Researcher: The target is acyl carrier protein from Marinoscillum sp.: MITTAEIESLIKEMISKETGIRLTDMSSQSSFHQLGLDSVNSLFLLGDLEDALNLDIDPLSLYDNPTIESFSAYINDLQNARI
The starting antibody Fv, with heavy (HC) and light (LC) chains each numbered sequentially, is: VH: QVQLPESGPRLVKPSETLSLTCSVSGESSSSDYYIITWIRQHPGKGLEWIGNIDRDGSTNYSPSLKTRLTISIDTSKNQFYLRLNSATAADTAVYYCARSPQSYSPSLPGLIIMTVWGQGTTVTVSS VL: DIVMTQSPLSLPVTPGEPASISCRSSQSVLSLRGYSFLDWYLQKPGQSPQLLIYLARWRYSGVPDRFSGSGSGTYFTLKISRVEAEDVGVYYCMQSSRDTITFGQGTKVEIK

Computed backbone of the complex, before any changes:
């Protein structure tokens, strides 16, 4: 089980790898829309997180938690609820 | 609660322009991105997608209506407009607007979840 | 355009019994990551449509757990494990996998 801060770092690295956006161009307050993610990038992010953390993630959670920090907090909560 | 009343003339003469307004109101985050989708339902028939628009003004149009169709936004009024030129009796329907959250762009291909719908307004195209 | 074909178009049901509706797409509605852009809506008599199921299997908030969705690619099923009187109305599948949205023709569920 990893911390919210570690989840944020993982998300930023996954976005960077998929899109080429530099880690230095992202903050915890960056929204996925402002980063320019499309449906393909967004769904790969979800799938990669599911695989990395062994979670089943509701795709609507990206809409309810549209920033890196809010989504990371949601994922941390989801991780804790599964124990 | 987000509300989406549709308004506009209920009777339109053939060859004239069908014009509708969707007014978005209620408690929503000012940072939210969303999509407004226009859908119609002909008498006794199923749902037909017309088109959609996001808060940045990007549109997608049904191919069958595209040559006659304009969907637009006035961000200062939080109002969304449907204009369908050269109306015919075949345009007689109940017209809905619906709101979907947006997490990425462009909206299509993608998940379009219409979680809030207007009550619908009937437009009749007749002499 | 992707044509969405529902079966049956009319479904009379007895309360307490299961019900099943199918939806077939003329082309795959799968994304590259394996999500199906297929949603289900219910339009109750005299009401606007309401969302039930998104991405083939996810239940929207407030939708009773007697509703479930399944399928992938081109063939999808909505099931109601025990039909209640409030479940009457017209059910539509919808796809958003391309640059257009298309609905199925609708399945009218009514008490017999």
């Amino acid at each position: 089980m990893i911390t919210t801060a570690e989840i944020e770092s993982l998300i930023k690295e996954m976005i960077s790898k998929e899109t080429g956006i530099r880690l230095t161009d992202m903050s915890s307050q960056s929204s996925f829309h402002q980063l320019g993610l499309d449906s393909v990038n967004s769904l790969f992010l979800l799938g990669d997180l599911e695989d990395a953390l062994n979670l089943d993630i509701d795709p609507l959670s990206l809409y309810d938690n549209p920033t890196i920090e809010s989504f990371s907090a949601y994922i941390n909560d989801l991780q804790n609820a599964r124990i | 609660q987000v509300q989406l009343p549709e308004s506009g003339p209920r009777l339109v003469k053939p060859s004239e322009t069908l014009s509708l307004t969707c007014s978005v109101s209620g408690e929503s985050s000012s940072s939210d991105y969303y999509i407004i989708t226009w859908i119609r339902q002909h008498p006794g028939k199923g749902l037909e997608w017309i088109g959609n628009i996001d808060r940045d003004g990007s549109t997608n149009y049904s191919p069958s209506l595209k040559t006659r169709l304009t969907i637009s936004i006035d961000t200062s009024k939080n109002q969304f407009y449907l204009r369908l030129n050269s109306a015919t009796a075949a345009d007689t329907a109940v017209y809905y607007c619906a709101r979907s959250p947006q997490s990425y762009s462009p909206s299509l291909p993608g998940l379009i979840i219409m979680t809030v719908w207007g009550q619908g307004t009937t437009v009749t195209v007749s002499s | 355009d992707i044509v969405m074909t529902q079966s049956p178009l009319s479904l009379p049901v007895t309360p307490g019994e299961p019900a099943s509706i199918s939806c077939r797409s003329s082309q795959s509605v799968l994304s590259l990551r394996g999500y199906s852009f297929l949603d289900w809506y219910l339009q109750k008599p005299g009401q606007s449509p309401q969302l039930l199921i998104y991405l083939a299997r996810w239940r929207y908030s407030g939708v009773p757990d007697r509703f479930s969705g399944s399928g992938s690619g081109t063939y999808f099923t909505l099931k109601i494990s025990r039909v209640e009187a409030e479940d009457v109305g017209v059910y539509y599948c919808m796809q958003s996998s391309r640059d257009t949205i298309t609905f199925g023709q609708g399945t009218k569920v009514e008490i017999k």

Modeller: All structures and binding effects here are model predictions, so experiments might show otherwise.

Researcher: Tell me whether HC S103F+G110D affects binding to the target.

Modeller: It seems to: predicted binding improves, making this the running best. HC Phe103 keeps serine's packing against target Leu62 and Tyr63 but loses its hydrogen bonds, while HC 110 still only grazes target Ser39. The contacts don't explain the gain, though a ring plausibly suits that hydrophobic patch.

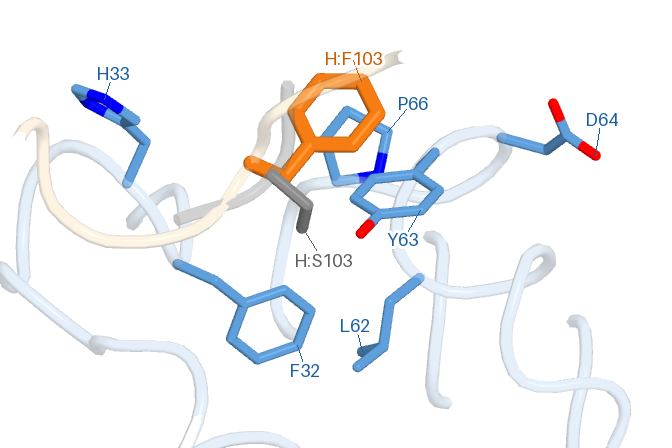
HC S103F near target Leu62 and Tyr63, with the old side chain gray, the new orange and target residues blue. Only one of the repeated predictions is pictured each time, with dashes for its possible hydrogen bonds; the description keeps to bonds found in a majority of the models.

Researcher: How would binding shift with LC R33Q+R57N?

Modeller: It would likely weaken. LC Arg33 loses salt bridges to target Asp48 and Asp51, and LC Arg57 loses one to target Asp56. Neutral amides probably complement this acidic surface less well.

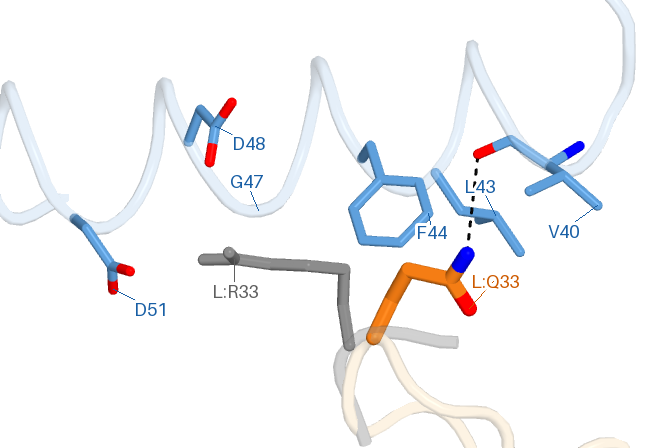
LC R33Q near target Val40, Asp48 and Asp51.

Researcher: Pick the word for binding with HC P101W + LC Y54M: stronger or weaker?

Modeller: Much weaker, by prediction. HC Trp101 reaches target Leu60, but HC Ile113 loses its contact there. LC Met54 also lacks the hydroxyl that hydrogen-bonds to target Asp58. Either mutation could be responsible.

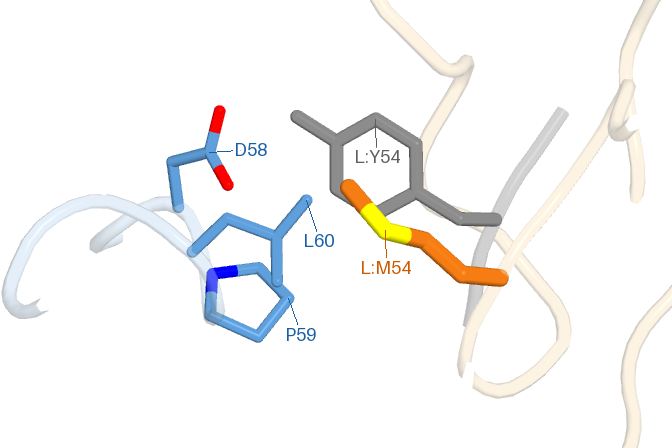
LC Y54M near target Asp58, Pro59 and Leu60.

Researcher: True or false: HC Y104F+P106S makes a weaker binder.

Modeller: False; predicted binding barely shifts, so the running best stays. HC Phe104 trades a backbone hydrogen bond to target His33 for packing on His33 and the Gly36–Asp38 loop, perhaps an even exchange. HC 106 makes no lasting contact either way.

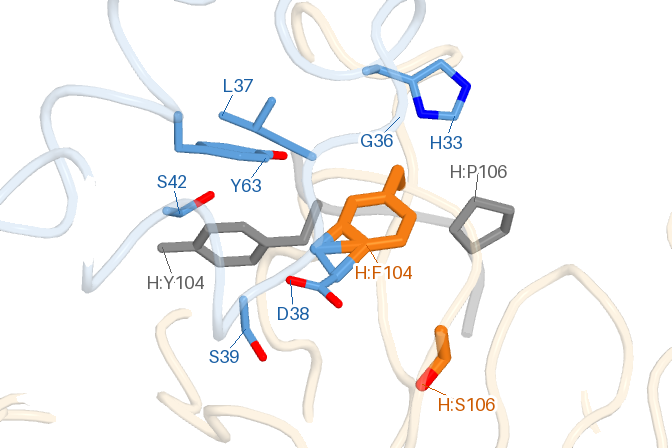
HC Y104F+P106S near target His33, Gly36, Leu37 and Asp38.

Researcher: What would you expect HC Y104I + LC L32I to do to binding, if anything?

Modeller: Probably strengthen it, and both mutations carry forward. HC Ile104 gives up the backbone bond to target His33 and lies against Gly36, Leu37 and Asp38. LC Ile32, like leucine, covers target Val40, Leu43 and Phe44. A closer fit at either site is possible.

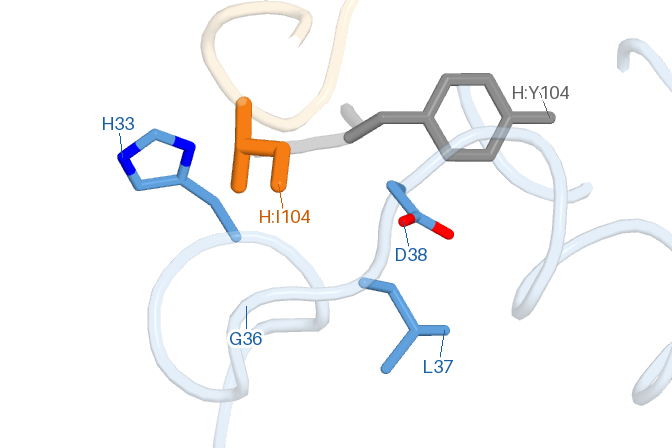
HC Y104I near target Gly36, Leu37 and Asp38, with the old binder laid onto the new pose.

Researcher: Does HC Y33N+I104Q + LC R33K+R57S strengthen or weaken the complex?

Modeller: It weakens it greatly in the model. LC Lys33 keeps the salt bridge to target Asp48 but loses Asp51 and the Gly47 backbone bond, and LC Ser57 leaves target Asp56 unpaired. HC Gln104 loses target Leu37. HC Asn33's new hydrogen bond to target His33 apparently cannot compensate.

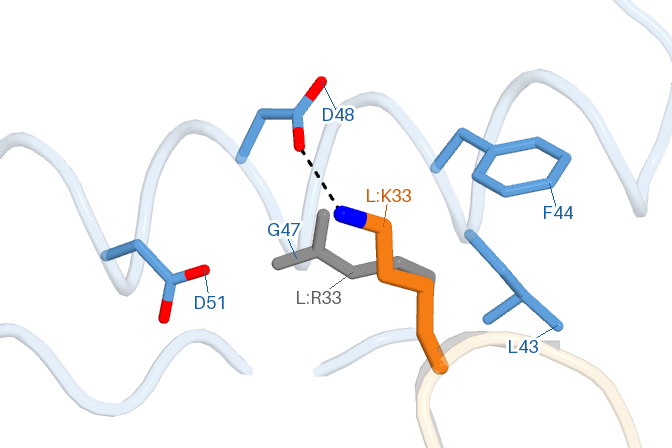
LC R33K near target Gly47, Asp48 and Asp51.

Researcher: Tell me whether HC Q102F + LC S31V+F37W+Y54F affects binding.

Modeller: It seems to: predicted binding weakens sharply. LC Phe54 cannot hydrogen-bond to target Asp58, and the bulkier LC Trp37 largely loses contact with target Leu43. The other two positions hardly meet the target before or after, so seem less likely causes.

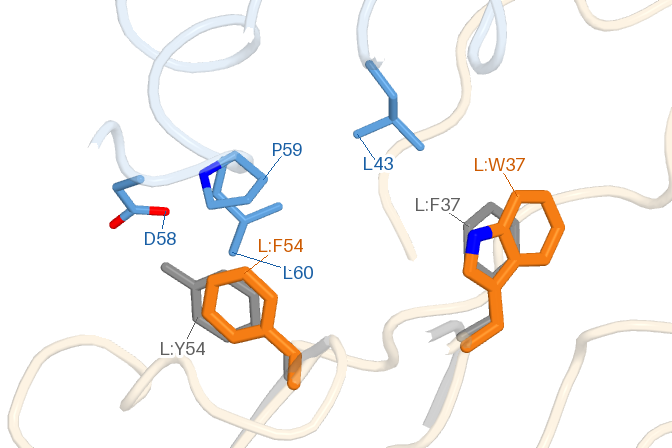
LC F37W+Y54F near target Leu43, Asp58 and Leu60.

Researcher: How would binding shift with HC P101E+F103L+L108Y + LC W58Y?

Modeller: It would be expected to weaken greatly. In the running best, HC Phe103 touches target Phe32, His33, Leu62 and Tyr63, whereas leucine reaches only Tyr63. LC Tyr58 hydrogen-bonds to target Asp56 but covers less than tryptophan. HC 101 and 108 keep their contacts, so lost aromatic packing is a plausible cause.

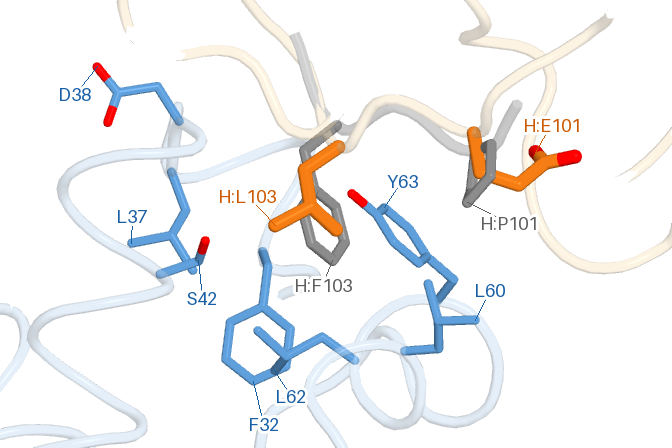
HC P101E+F103L near target Phe32, Leu62 and Tyr63.

Researcher: Stronger or weaker with HC P109L + LC R33K?

Modeller: Far weaker, as computed. LC Lys33 retains both salt bridges here but loses the hydrogen bond to target Gly47's backbone, suggesting arginine offers more than charge. HC 109 still just brushes target Ser39. These small changes don't explain so large a drop.

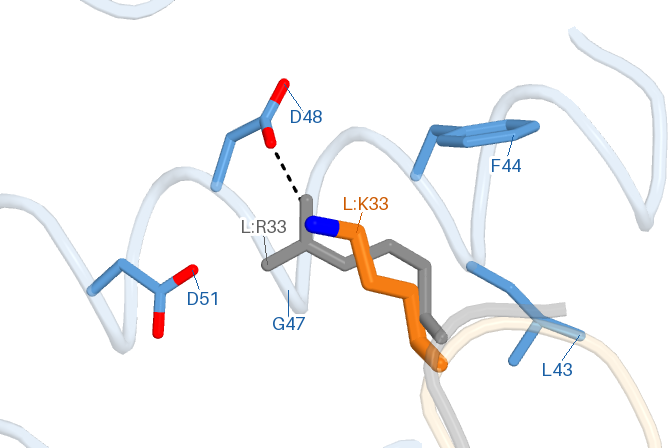
LC R33K beside target Phe44, Gly47, Asp48 and Asp51.

Researcher: True or false: HC Y33S+P109L makes a weaker binder.

Modeller: True, it is predicted to be weaker. HC Tyr33 rests against target His33, which the short serine scarcely reaches. That may be the cost, since HC 109 remains marginal.

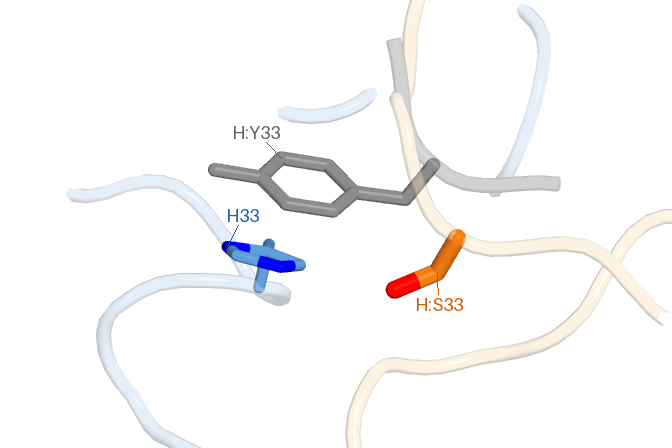
HC Y33S near target His33.

Researcher: What would you expect from HC P106S + LC R33K?

Modeller: Probably weaker binding. LC Lys33 loses the bonds to target Gly47 and Asp51. HC Ser106 now grazes target Asp38 and HC Arg99 gains a hydrogen bond to target Tyr63, apparently too little to offset that.

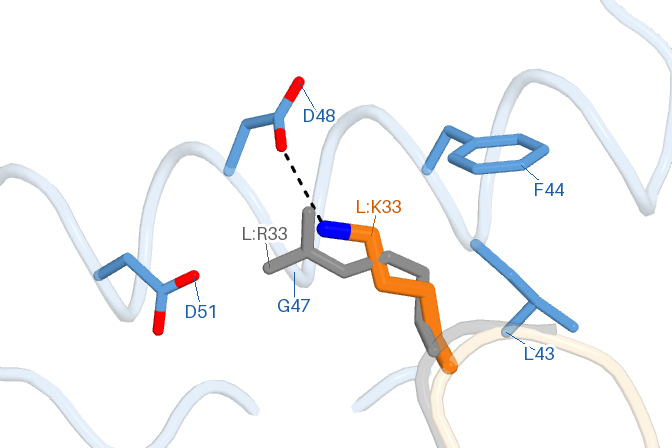
LC R33K with target Gly47, Asp48 and Asp51.

Researcher: Does HC P101E+F103S+I104V+I113T strengthen or weaken the complex?

Modeller: It weakens it severely in the prediction. HC Ser103 swaps the ring's broad packing for a hydrogen bond to target Leu37's backbone, and HC Thr113 loses target Leu60. HC 101 and 104 keep their partners. Lost hydrophobic contact probably outweighs LC Tyr35's new contacts with target Leu46 and Glu50.

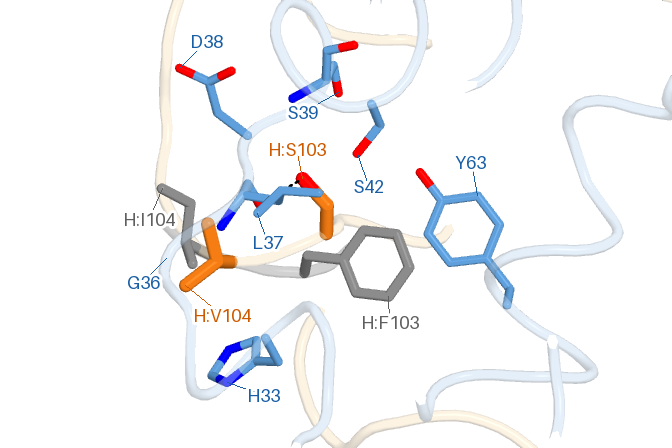
HC F103S+I104V near target His33, Leu37 and Tyr63.

Researcher: Tell me whether HC F103D+I104S affects binding.

Modeller: It seems to: modelled binding falls steeply. HC Asp103 hydrogen-bonds to target Ser42 but keeps only Tyr63 of the ring's partners, and its charge probably suits this hydrophobic patch poorly. HC Ser104 exchanges loop packing for contact with target His33 and a bond to Leu37's backbone.

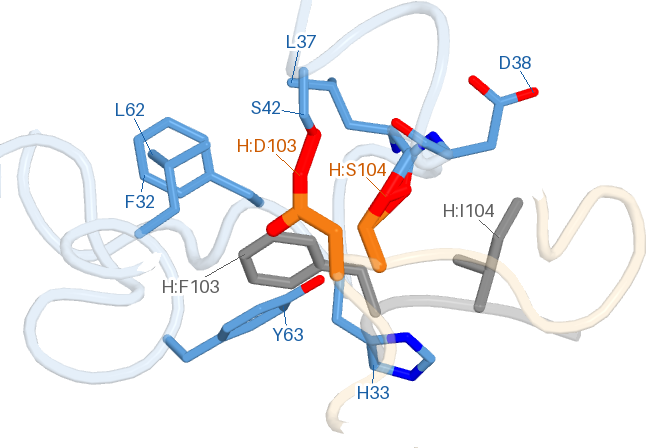
HC F103D+I104S near target His33, Leu37, Ser42 and Tyr63.

Researcher: How would binding shift with HC Y33R + LC Y54F?

Modeller: It is predicted to weaken greatly. HC Arg33 keeps contact with target His33 and adds a hydrogen bond. LC Phe54 packs against target Pro59 and Leu60 but again loses Asp58, suggesting the hydroxyl matters.

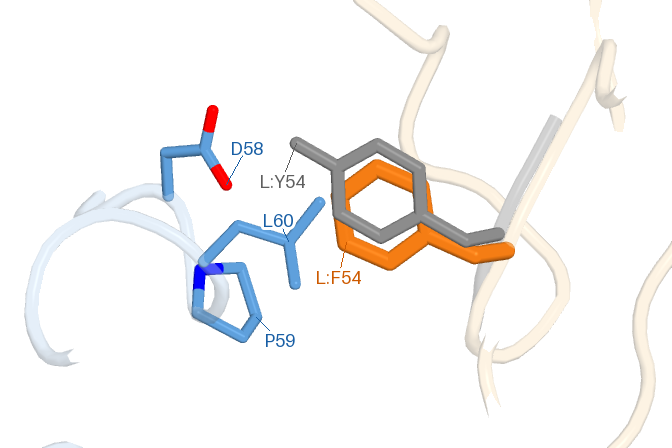
LC Y54F near target Asp58, Pro59 and Leu60.

Researcher: Pick the word for binding with HC Q102H+I104S+P106S+P109L: stronger or weaker?

Modeller: Stronger, by prediction, and this becomes the running best. HC Ser104 packs less widely than isoleucine but forms a backbone-to-backbone hydrogen bond with target Leu37, while HC Ser106 picks up target Asp38. HC 102 and 109 stay peripheral. No mutation is isolated, but serine's acceptance at HC 104 suggests that HC F103D is the costly half of the earlier HC F103D+I104S pair.

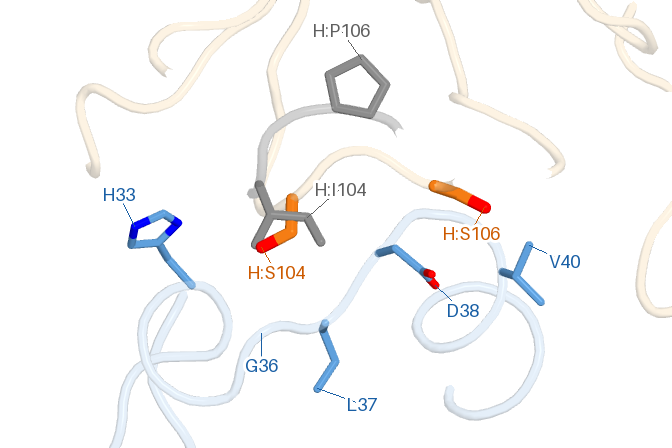
HC I104S+P106S near target Gly36, Leu37 and Asp38.

Researcher: True or false: LC Y35V+Y54I makes a weaker binder.

Modeller: True, it is predicted to be far weaker. LC Tyr35 normally touches target Leu43, and LC Tyr54 holds target Asp58 and Leu60. The variant cannot be placed reliably, so its contacts are unknown.

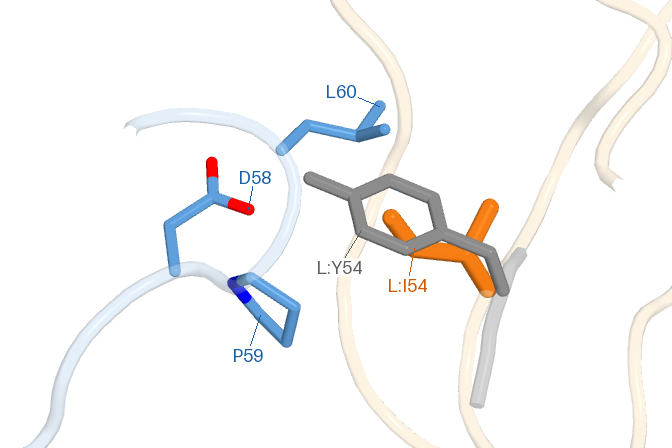
LC Y54I near target Asp58 and Leu60, with the variant laid onto the earlier design's pose.

Researcher: What would you expect from HC F103P + LC I32L?

Modeller: Probably much weaker binding. HC Pro103 keeps the backbone bond to target His33 but packs only against Tyr63. Neighbouring HC Ser104 loses its loop contacts, perhaps because proline constrains the backbone, and LC Leu32 loses target Leu43.

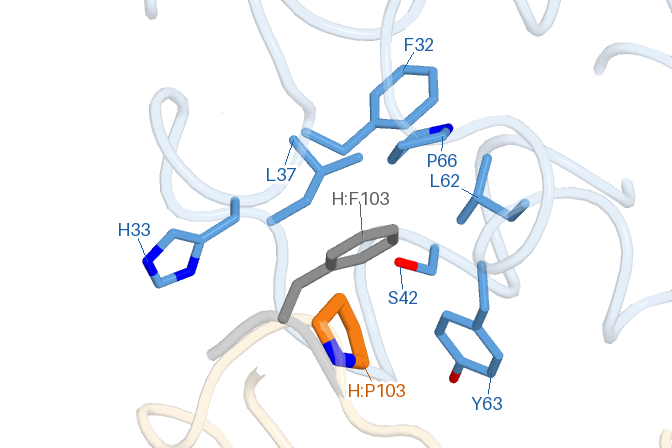
HC F103P near target Phe32, His33, Leu62 and Tyr63.

Researcher: Which design is best overall?

Modeller: The one carrying HC Q102H+S103F+Y104S+P106S+P109L+G110D + LC L32I, predicted to bind far better than the start: VH: QVQLPESGPRLVKPSETLSLTCSVSGESSSSDYYIITWIRQHPGKGLEWIGNIDRDGSTNYSPSLKTRLTISIDTSKNQFYLRLNSATAADTAVYYCARSPHFSSSSLLDLIIMTVWGQGTTVTVSS VL: DIVMTQSPLSLPVTPGEPASISCRSSQSVLSIRGYSFLDWYLQKPGQSPQLLIYLARWRYSGVPDRFSGSGSGTYFTLKISRVEAEDVGVYYCMQSSRDTITFGQGTKVEIK

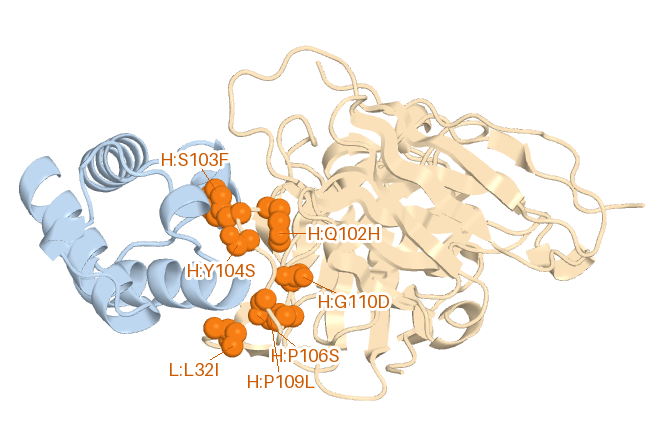
The final complex, with the target pale blue, the binder pale orange and side chains that differ from the start as orange spheres.

Researcher: What does this target want from a binder?

Modeller: The mutations come in groups, so individual roles are inferred. The predictions favor phenylalanine at HC 103, against target Phe32, His33, Leu37, Leu62, Tyr63 and Pro66, and accommodate serines at HC 104 and 106 along the target's Gly36–Asp38 loop. They favor hydrophobic or aromatic cover from LC Ile32, Tyr35 and Phe37 around target Leu43, HC Ile113 on target Leu60, LC Trp58 over target Asp56–Pro59 and HC Tyr33 on target His33.

For the acidic surface, they favor arginines at LC 33 and 57, pairing with target Asp48, Asp51 and Asp56, and LC Tyr54's hydroxyl on target Asp58. They disfavor smaller or charged residues at HC 103, replacing LC Tyr54, and swapping out either arginine, even for lysine at LC 33.